# Substitutions in a nanobody against Coenzyme PQQ synthesis D

Target, Coenzyme PQQ synthesis D from Rhodospirillales: MTTPEPLTPGSLVGWHPEQVTAAVDGEVIVMGLIRGQYVGLDDIGSVLWTLLEQPRTVRQLCDDLGRRYQGDPATMSADVVAFLEDLRALDLIEVLDAAPLSDP

Starting nanobody, numbered sequentially along the chain: QVQLQESGGGLVQAGDSLRLSCAASGRTDSIYAMGWFRQAPGKEREFVAGIRWSDGSTHYADFVKGRFTISRDNVKNTVYLQMNSLKPEDTAVYYCAAVAKYDKENGKLSINYWGQGTQVTVSS

Predicted starting complex, target first:
Amino acid sequence: MTTPEPLTPGSLVGWHPEQVTAAVDGEVIVMGLIRGQYVGLDDIGSVLWTLLEQPRTVRQLCDDLGRRYQGDPATMSADVVAFLEDLRALDLIEVLDAAPLSDP
Amino acid sequence: QVQLQESGGGLVQAGDSLRLSCAASGRTDSIYAMGWFRQAPGKEREFVAGIRWSDGSTHYADFVKGRFTISRDNVKNTVYLQMNSLKPEDTAVYYCAAVAKYDKENGKLSINYWGQGTQVTVSS
């Protein structure tokens, strides 16, 4: 039994390769192929999902949301982390190595 | 994450009653609301009933017309759909749904969870 390390602002996250996404205006439907579970994401959740098509750090996600929405940055960061942890538990996103990457 | 498990479906005669159950497990402290949707073959999924977790307030689709009652058991993190006076038109797969909200002030950061569904068939 393993417990993954908690997400931090520096954690690099992206879409899990074993998911299927369907996007309709303002709503994203995601099915994880490992668990076969559907979830729906709208509003801020759909924006975050769309941003994750390219790997992003948690901090980058929060910075982008801060440009789009008004709110307390510290509260937003905690909320985003909790949201992402639940997506990770559903095998919809994965944490990538933090090693330096060059643009492919 | 929240996992949902429906039970209680089956084959019944028109006029009968059934009680559906949906147990939520996992990280349930983020649940804002739970409810039921249904989908008949060839039709779009439609809302049946919902219950808000904070105050227990309930909402029903118009077609229910007092025949169905949603209730909850906070200790078991379970919702129930009591379906009375069933009609053949109620035949559908019934899905439990839960909304988890992470942004308490705005409510715009959420995950919508769906169960696997339970079949209800009402014969004439």
């Amino acid at each position: 039994m393993t417990t993954p390390e908690p997400l931090t602002p520096g954690s690099l996250v992206g879409w899990h390769p074993e998911q299927v996404t369907a996007a309709v205006d303002g709503e994203v439907i995601v099915m994880g192929l490992i668990r076969g579970q559907y979830v729906g994401l709208d509003d801020i959740g759909s924006v975050l999902w769309t941003l994750l098509e390219q790997p992003r750090t948690v901090r980058q996600l929060c910075d982008d949301l801060g440009r789009r929405y008004q709110g307390d940055p510290a509260t937003m960061s905690a909320d985003v982390v909790a949201f992402l942890e639940d997506l990770r538990a559903l095998d919809l996103i994965e944490v990538l190595d933090a090693a330096p990457l060059s643009d492919p | 994450q929240v996992q949902l498990q429906e039970s209680g479906g089956g084959l019944v005669q028109a006029g009968d009653s059934l009680r559906l159950s949906c147990a939520a497990s996992g990280r349930t402290d983020s649940i804002y609301a739970m409810g039921w949707f249904r989908q008949a073959p060839g039709k779009e999924r439609e809302f049946v009933a919902g219950i808000r977790w904070s105050d227990g307030s309930t909402h029903y689709a118009d077609f229910v017309k007092g025949r169905f009652t949603i209730s909850r058991d906070n200790v078991k993190n379970t919702v129930y759909l009591q379906m009375n006076s069933l009609k053949p038109e109620d035949t559908a797969v019934y899905y439990c749904a839960a909304v988890a909200k992470y942004d308490k002030e705005n409510g715009k950061l959420s995950i919508n969870y769906w169960g696997q569904g339970t079949q209800v068939t009402v014969s004439s």

Nothing here is measured in an assay: all structures and effects on binding are a model's predictions.

## Step 1: p.Tyr32Ser/p.Val99Leu/p.Asn112Val

What happens when the binder trades a CDR1 ring for serine and takes greasier side chains in CDR3?

The variant scores below the starting design, which remains the reference, the design to beat. Neither can be placed reliably on the target, so contacts offer no explanation.

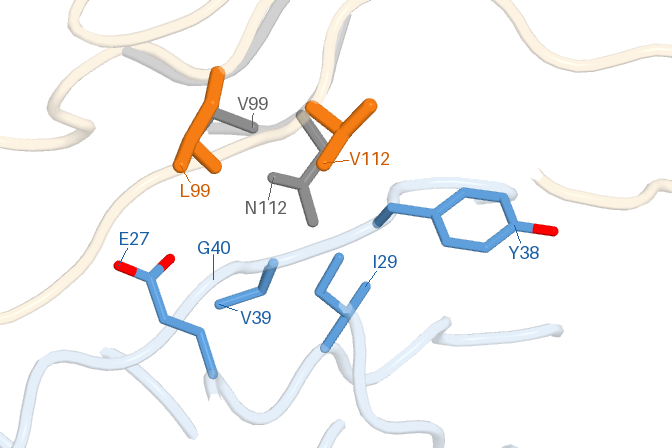
Overlay of p.Asn112Val/p.Val99Leu, with old side chains in gray, new ones in orange, and target Glu27, Tyr38, Val39 and Gly40 in blue. Dashes in these pictures mark polar contacts in a single prediction; the text follows the consensus of the predictions, so the two can differ.

## Step 2: p.Lys108Arg/p.Leu109Phe/p.Ile111Val

How do three CDR3 substitutions that preserve charge and hydrophobic character fare?

Predicted affinity falls. Adding a ring at 109 and shortening 111 leaves the binding mode unresolved, and the set is dropped.

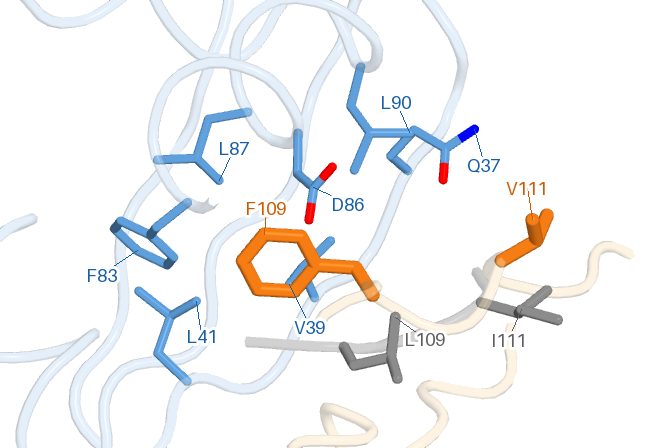
Overlay of p.Leu109Phe/p.Ile111Val with target Val39, Leu41, Phe83 and Leu87.

## Step 3: p.Lys108Arg/p.Leu109Ser/p.Tyr113Phe

What if the same arginine comes with a small polar residue at 109 and no hydroxyl at 113?

This also scores below the reference. With the nanobody's placement still uncertain, no contact accounts for the result.

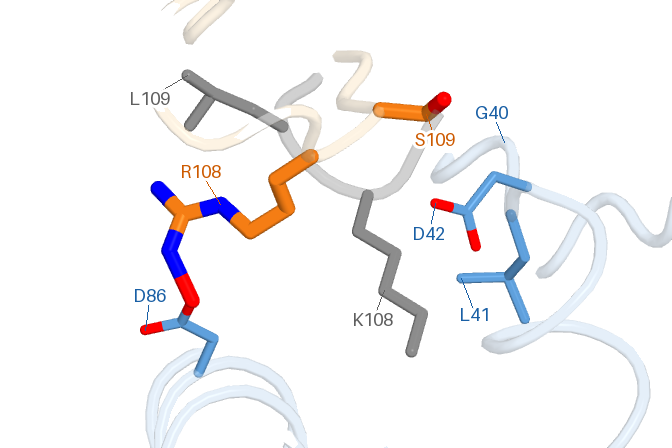
Overlay of p.Leu109Ser/p.Lys108Arg with target Gly40, Leu41, Asp42 and Asp86.

## Step 4: p.Glu105Tyr

What does exchanging one CDR3 acid for an aromatic residue do?

The modelled interaction gets weaker. Tyrosine at 105 does not by itself settle the nanobody on a site, and the starting design stays.

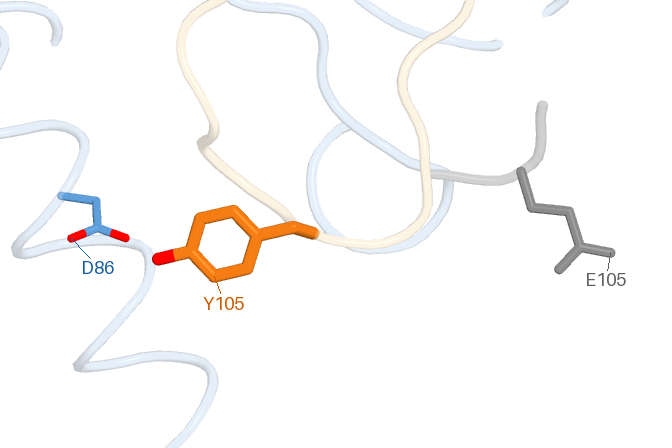
Overlay of p.Glu105Tyr with target Asp86.

## Step 5: p.Glu105Tyr/p.Leu109Trp/p.Asn112Arg

How does that tyrosine fare alongside a tryptophan and an arginine in the same loop?

Predicted affinity rises, and all three substitutions enter the reference. A defined complex now emerges. Binder Trp109 lies against the target's helical residues Ile44, Leu48, Leu65, Asp79, Val80 and Phe83, a mostly hydrophobic patch suited to a broad indole ring. Binder Arg112 forms a salt bridge with target Glu27 and a main-chain hydrogen bond with Gly40, both in strands. The new Tyr105 only grazes target Thr75.

These contacts suggest that the tryptophan and arginine anchor the loop, though neither is tested alone.

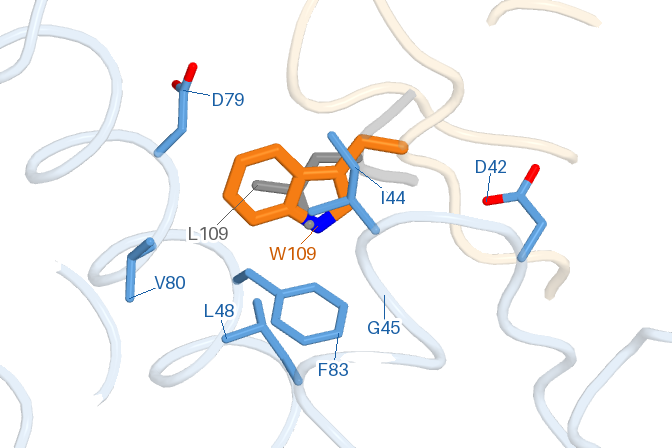
Close-up of p.Leu109Trp with target Ile44, Leu48, Asp79, Val80 and Phe83.

## Step 6: p.Arg27Lys/p.Tyr102Arg/p.Ser110Thr

What follows from a lysine in CDR1, together with an arginine and a threonine in CDR3?

The variant scores far below the reference and loses its defined placement. In the reference, binder Arg27 forms a salt bridge with target Asp86. Binder Tyr102 hydrogen-bonds to that same acid while resting on Ala82 and Phe83, and binder Ser110 hydrogen-bonds to target Asp42. Losing the ring, shortening the basic side chain or crowding the hydroxyl could each contribute.

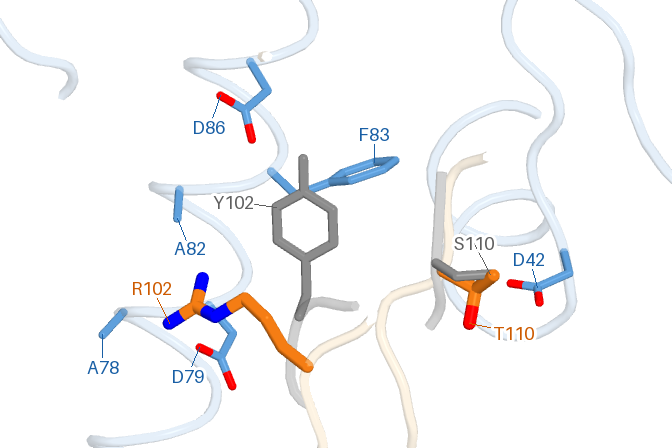
Overlay of p.Tyr102Arg/p.Ser110Thr with target Asp42, Ala82, Phe83 and Asp86.

## Step 7: p.Tyr113Arg

How does a positive charge compare with a ring at the end of CDR3?

Predicted affinity falls sharply. Binder Tyr113 covers target Val39 and Leu90, nonpolar residues that offer a charged group little in return for shedding water. That mismatch probably explains why this substitution alone leaves no dependable complex.

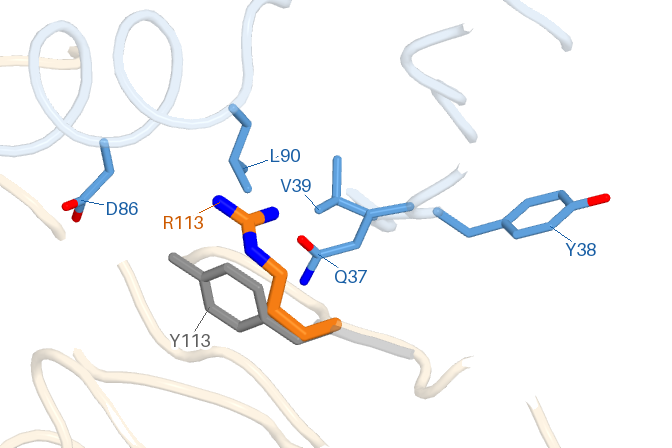
Overlay of p.Tyr113Arg with target Tyr38, Val39 and Leu90.

## Step 8: p.Ile111Thr

What happens if CDR3 position 111 stays branched but becomes smaller and polar?

The modelled interaction gets much weaker. Binder Ile111 nestles among target Val39, Leu41 and Phe83, spanning strand and helix, whereas the variant has no clear placement. Threonine likely fills less of this space and brings a hydroxyl into oily surroundings.

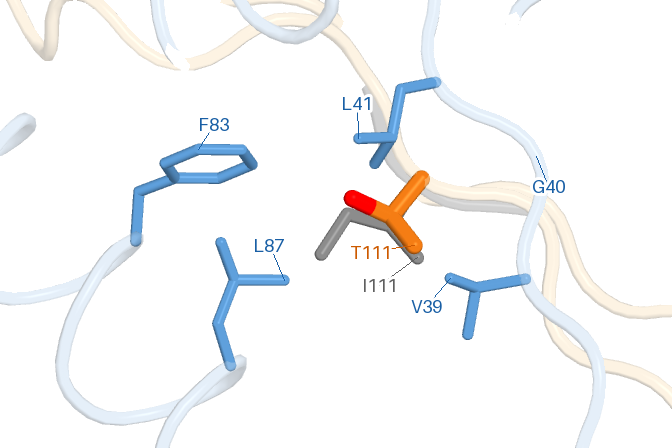
Overlay of p.Ile111Thr with target Val39, Leu41 and Phe83.

## Step 9: p.Arg27Pro/p.Asn106Arg/p.Tyr113Ser

What comes of putting proline in CDR1 and arginine and serine in CDR3?

The design scores far below the reference, and its orientation becomes uncertain. Proline cannot reproduce binder Arg27's salt bridge to target Asp86, and serine lacks the ring that meets target Val39 and Leu90. Binder Asn106 has no persistent contact to lose, though its replacement may matter too.

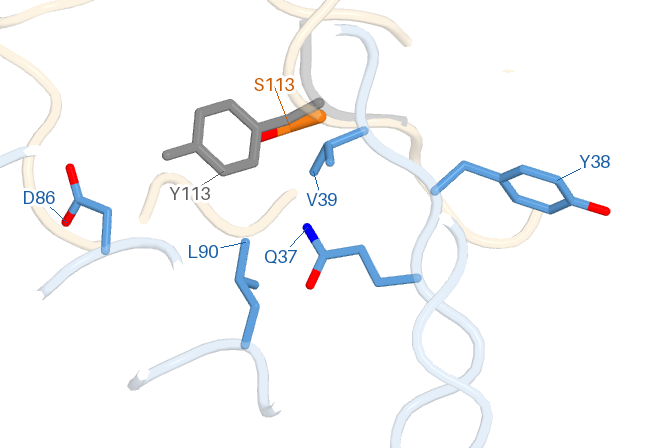
Overlay of p.Tyr113Ser with target Tyr38, Val39 and Leu90.

## Step 10: p.Arg27Glu/p.Trp109Tyr/p.Arg112Lys

How do a charge reversal, a smaller ring and a different basic residue combine?

Predicted affinity falls steeply, with no trustworthy complex remaining. In the reference arrangement, glutamate at binder position 27 would face the like charge of target Asp86, tyrosine would cover less of the hydrophobic patch than tryptophan, and lysine might pair less well with target Glu27. Their shares cannot be separated.

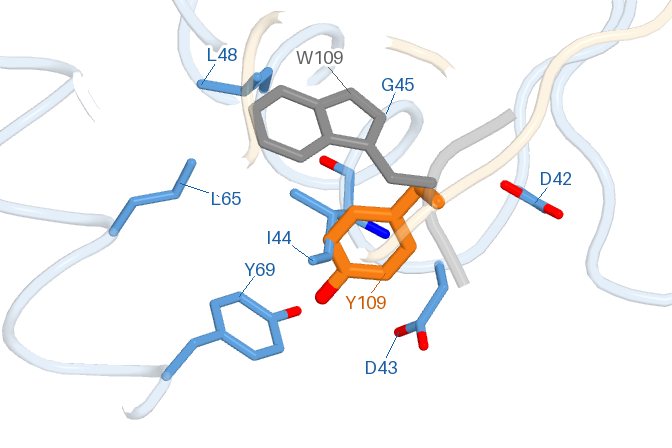
Overlay of p.Trp109Tyr with target Ile44, Leu48 and Leu65.

## Step 11: p.Tyr102Val/p.Asn106Tyr/p.Arg112Thr

What if CDR3 has its tyrosine at 106 instead of 102, and threonine at 112?

The modelled interaction becomes far weaker and its geometry unclear. Valine cannot supply binder Tyr102's hydrogen bond to target Asp86, and neutral threonine cannot form a salt bridge with target Glu27. Either loss could matter, as could the added bulk at 106.

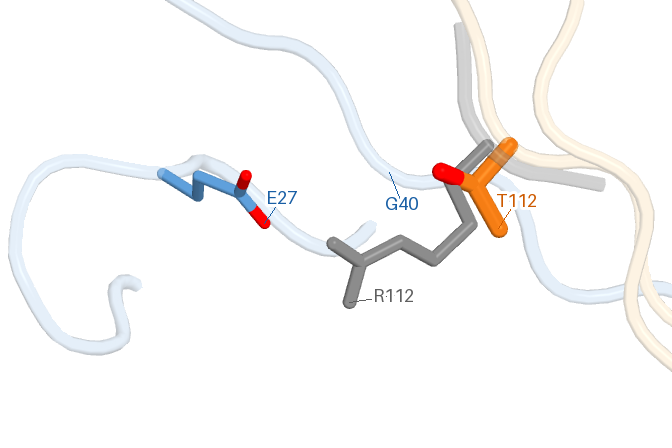
Close-up of p.Arg112Thr with target Glu27 and Gly40.

## Step 12: p.Tyr102Asp/p.Asp103Ile/p.Arg112Lys

How does CDR3 respond when its aspartate moves back one place, isoleucine fills in, and 112 becomes lysine?

This variant lands far below the reference and finds no settled position. Binder Asp103 only brushes target Asp79, so little contact is at stake there. Aspartate at 102, however, removes a packing ring and would probably repel target Asp86. Lysine at 112 again comes with other changes, leaving its own effect unknown.

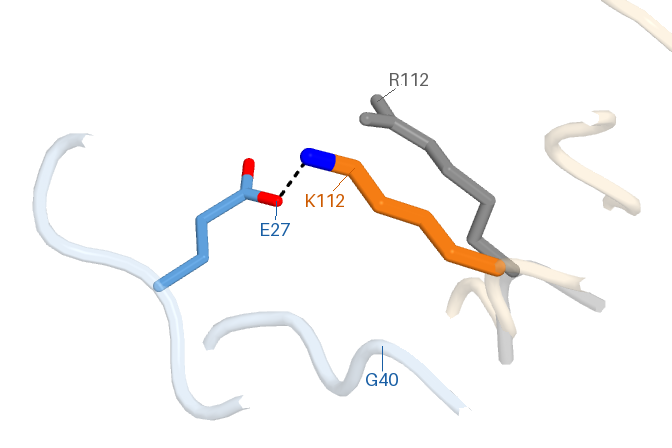
Close-up of p.Arg112Lys with target Glu27 and Gly40.

## Step 13: p.Tyr102Ile/p.Ser110Ile/p.Tyr113Ser

What is the effect of two isoleucines and a serine in CDR3?

A large fall in predicted affinity follows, so the step 5 design remains the reference. The binder gives up the hydroxyls that bond to target Asp86 and Asp42, plus the ring over target Val39 and Leu90. These losses plausibly explain why it can no longer be placed with confidence.

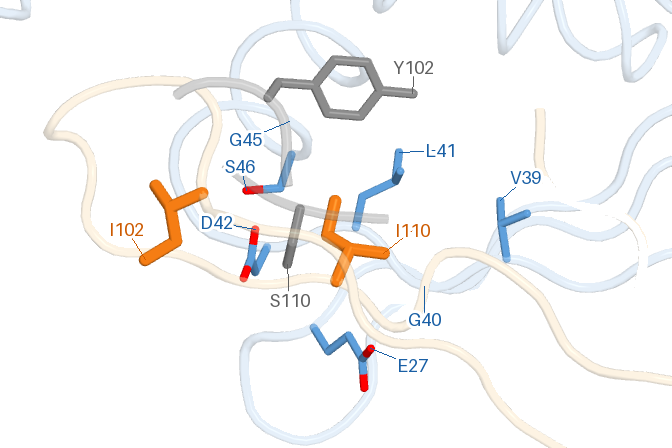
Overlay of p.Tyr102Ile/p.Ser110Ile with target Val39, Gly40, Leu41 and Asp42.

## Step 14: p.Asp103Tyr

What happens when the acid at CDR3 position 103 alone becomes tyrosine?

The modelled interaction gets stronger, making this the reference. Where aspartate hardly reaches target Asp79, Tyr103 lies along Asp79, Ala82 and Phe83 and hydrogen-bonds to Asp86. Removing a negative charge beside this acidic helix may help, as may the new packing.

Neighbours adjust too. Binder Lys101 gains a salt bridge to target Asp86, the backbone of binder Lys104 bonds to target Asp79, and binder Tyr105 meets target Ile44. Meanwhile, binder Gln1 and Arg27 lose their bonds to Asp86.

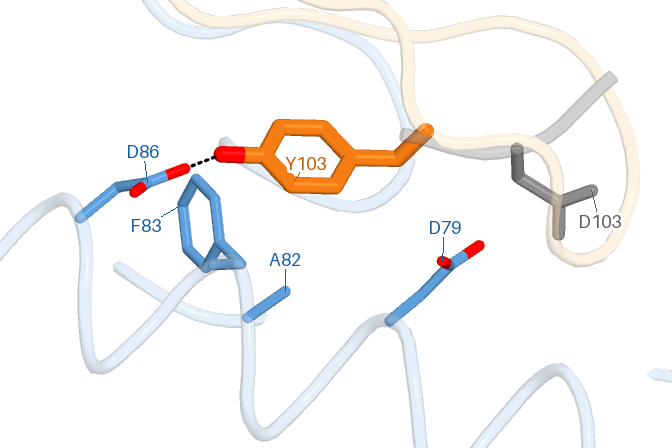
Close-up of p.Asp103Tyr with target Asp79, Ala82, Phe83 and Asp86.

## Step 15: p.Tyr105Trp/p.Asn106Tyr/p.Arg112Leu

How does a more hydrophobic CDR3 fare?

It scores below the reference and is set aside. The nanobody adopts a different pose. Binder Trp105 keeps target Ile44, Leu65 and Asp79 but lacks tyrosine's contacts with Tyr69, Gly71, Thr75 and Met76. Binder residue 106 leaves target Tyr69 for Leu41, Ile44, Gly45 and Phe83, while the main-chain bond from binder residue 112 shifts from target Gly40 to Tyr38. The new contacts apparently do not repay the loss of the earlier arrangement.

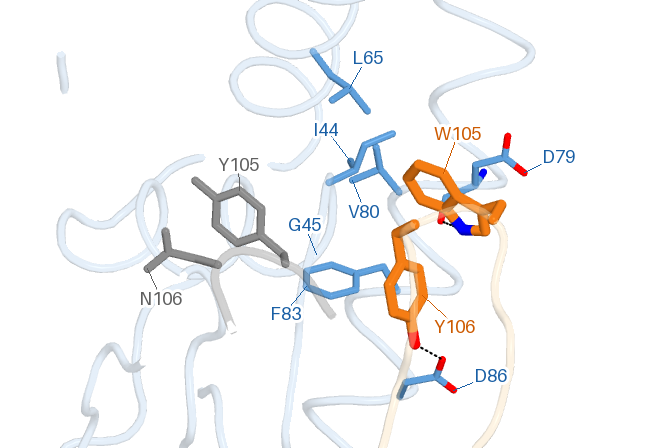
Overlay of p.Tyr105Trp/p.Asn106Tyr with target Ile44, Leu65, Asp79 and Phe83.

## Step 16: p.Ala100Val/p.Tyr103Gly/p.Asn106Asp

What if Tyr103 gives way to glycine, with valine and aspartate nearby in CDR3?

Predicted affinity rises, and all three substitutions carry forward. Binder Asn106 simply leans on target Tyr69, whereas Asp106 also engages the backbone of target Gln70 through both its main chain and its side chain. Binder residue 100, previously without a lasting contact, now skims target Asp86.

Gly103 retains only a glancing contact with target Asp79, so the ring is dispensable in this combination. Like tyrosine, glycine keeps negative charge away from that helix. Binder Gln1 and Arg27 regain target Asp86, while the bonds from binder Lys101 and Lys104 disappear and Tyr105 leaves target Leu65. No single substitution can be credited.

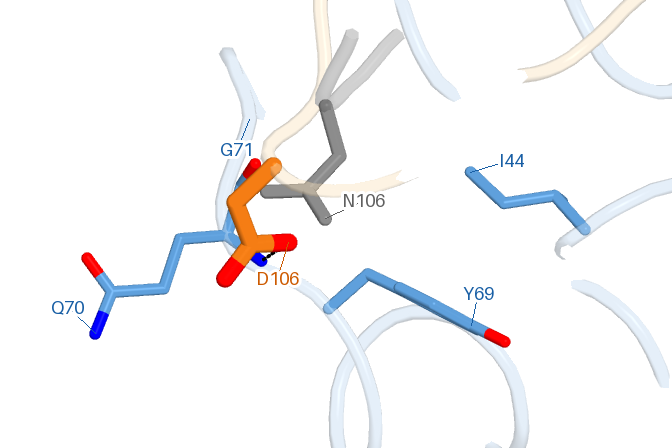
Close-up of p.Asn106Asp with target Ile44, Tyr69, Gln70 and Gly71.

## Step 17: p.Tyr32Asp/p.Ala33Ser/p.Lys101Pro

What do two small polar residues in CDR1 and a proline in CDR3 do?

The variant scores above the reference and replaces it. None of these positions holds a lasting target contact before or after, so direct contacts do not explain the gain. Elsewhere, binder Lys108 acquires a main-chain hydrogen bond with target Asp43. Proline may restrain CDR3 in a suitable shape, but the CDR1 changes could also contribute.

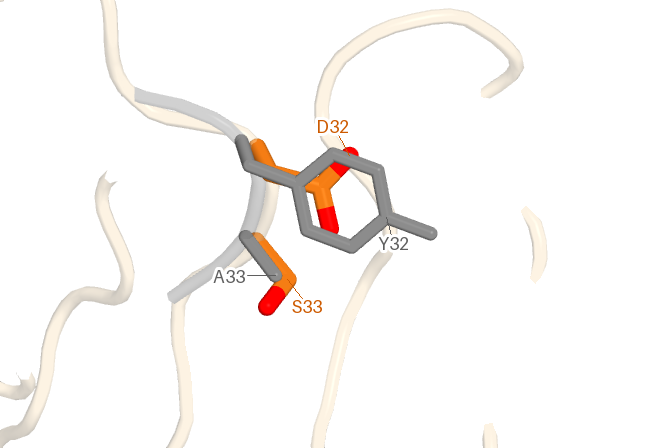
Close-up of p.Tyr32Asp/p.Ala33Ser, with no target residue near enough to draw.

## The resulting nanobody

The best design combines steps 5, 16 and 17, with glycine superseding the tyrosine of step 14. Its predicted affinity is far above the starting design's, and its interface is modelled with confidence.

Its sequence: QVQLQESGGGLVQAGDSLRLSCAASGRTDSIDSMGWFRQAPGKEREFVAGIRWSDGSTHYADFVKGRFTISRDNVKNTVYLQMNSLKPEDTAVYYCAAVVPYGKYDGKWSIRYWGQGTQVTVSS

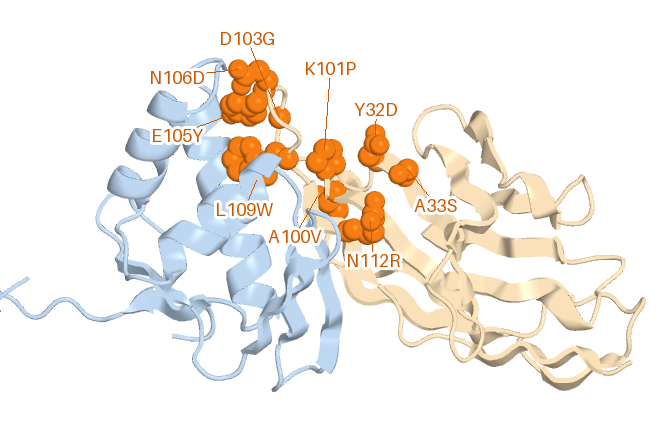
The whole complex, with the target in pale blue, the binder in pale orange and side chains that differ from the start as orange spheres.

## What this target wants from a binder

The predictions favor a CDR3 that covers the hydrophobic surface across the target's helices and strands. They favor tryptophan at binder position 109 against target Ile44, Leu48, Leu65, Val80 and Phe83. Single substitutions give the clearest support for a nonpolar Ile111, against target Val39, Leu41, Phe83 and Leu87, and an aromatic Tyr113, over target Val39 and Leu90.

Around this core, the favored binder supplies partners for the target's acids: Arg27 and Tyr102 for Asp86, Tyr105 for Asp79, Ser110 for Asp42, and Arg112 for Glu27. Main-chain bonds from binder positions 106, 108 and 112 secure the loop further, and position 103 does better uncharged in the designs that keep this core.

The predictions argue against a small polar residue at 111 or a positive charge at 113. Less directly, since the evidence comes from combined substitutions, they disfavor shrinking Trp109, replacing Tyr102, Ser110 or either contacting arginine, and adding hydrophobic bulk that moves the loop off its backbone partners.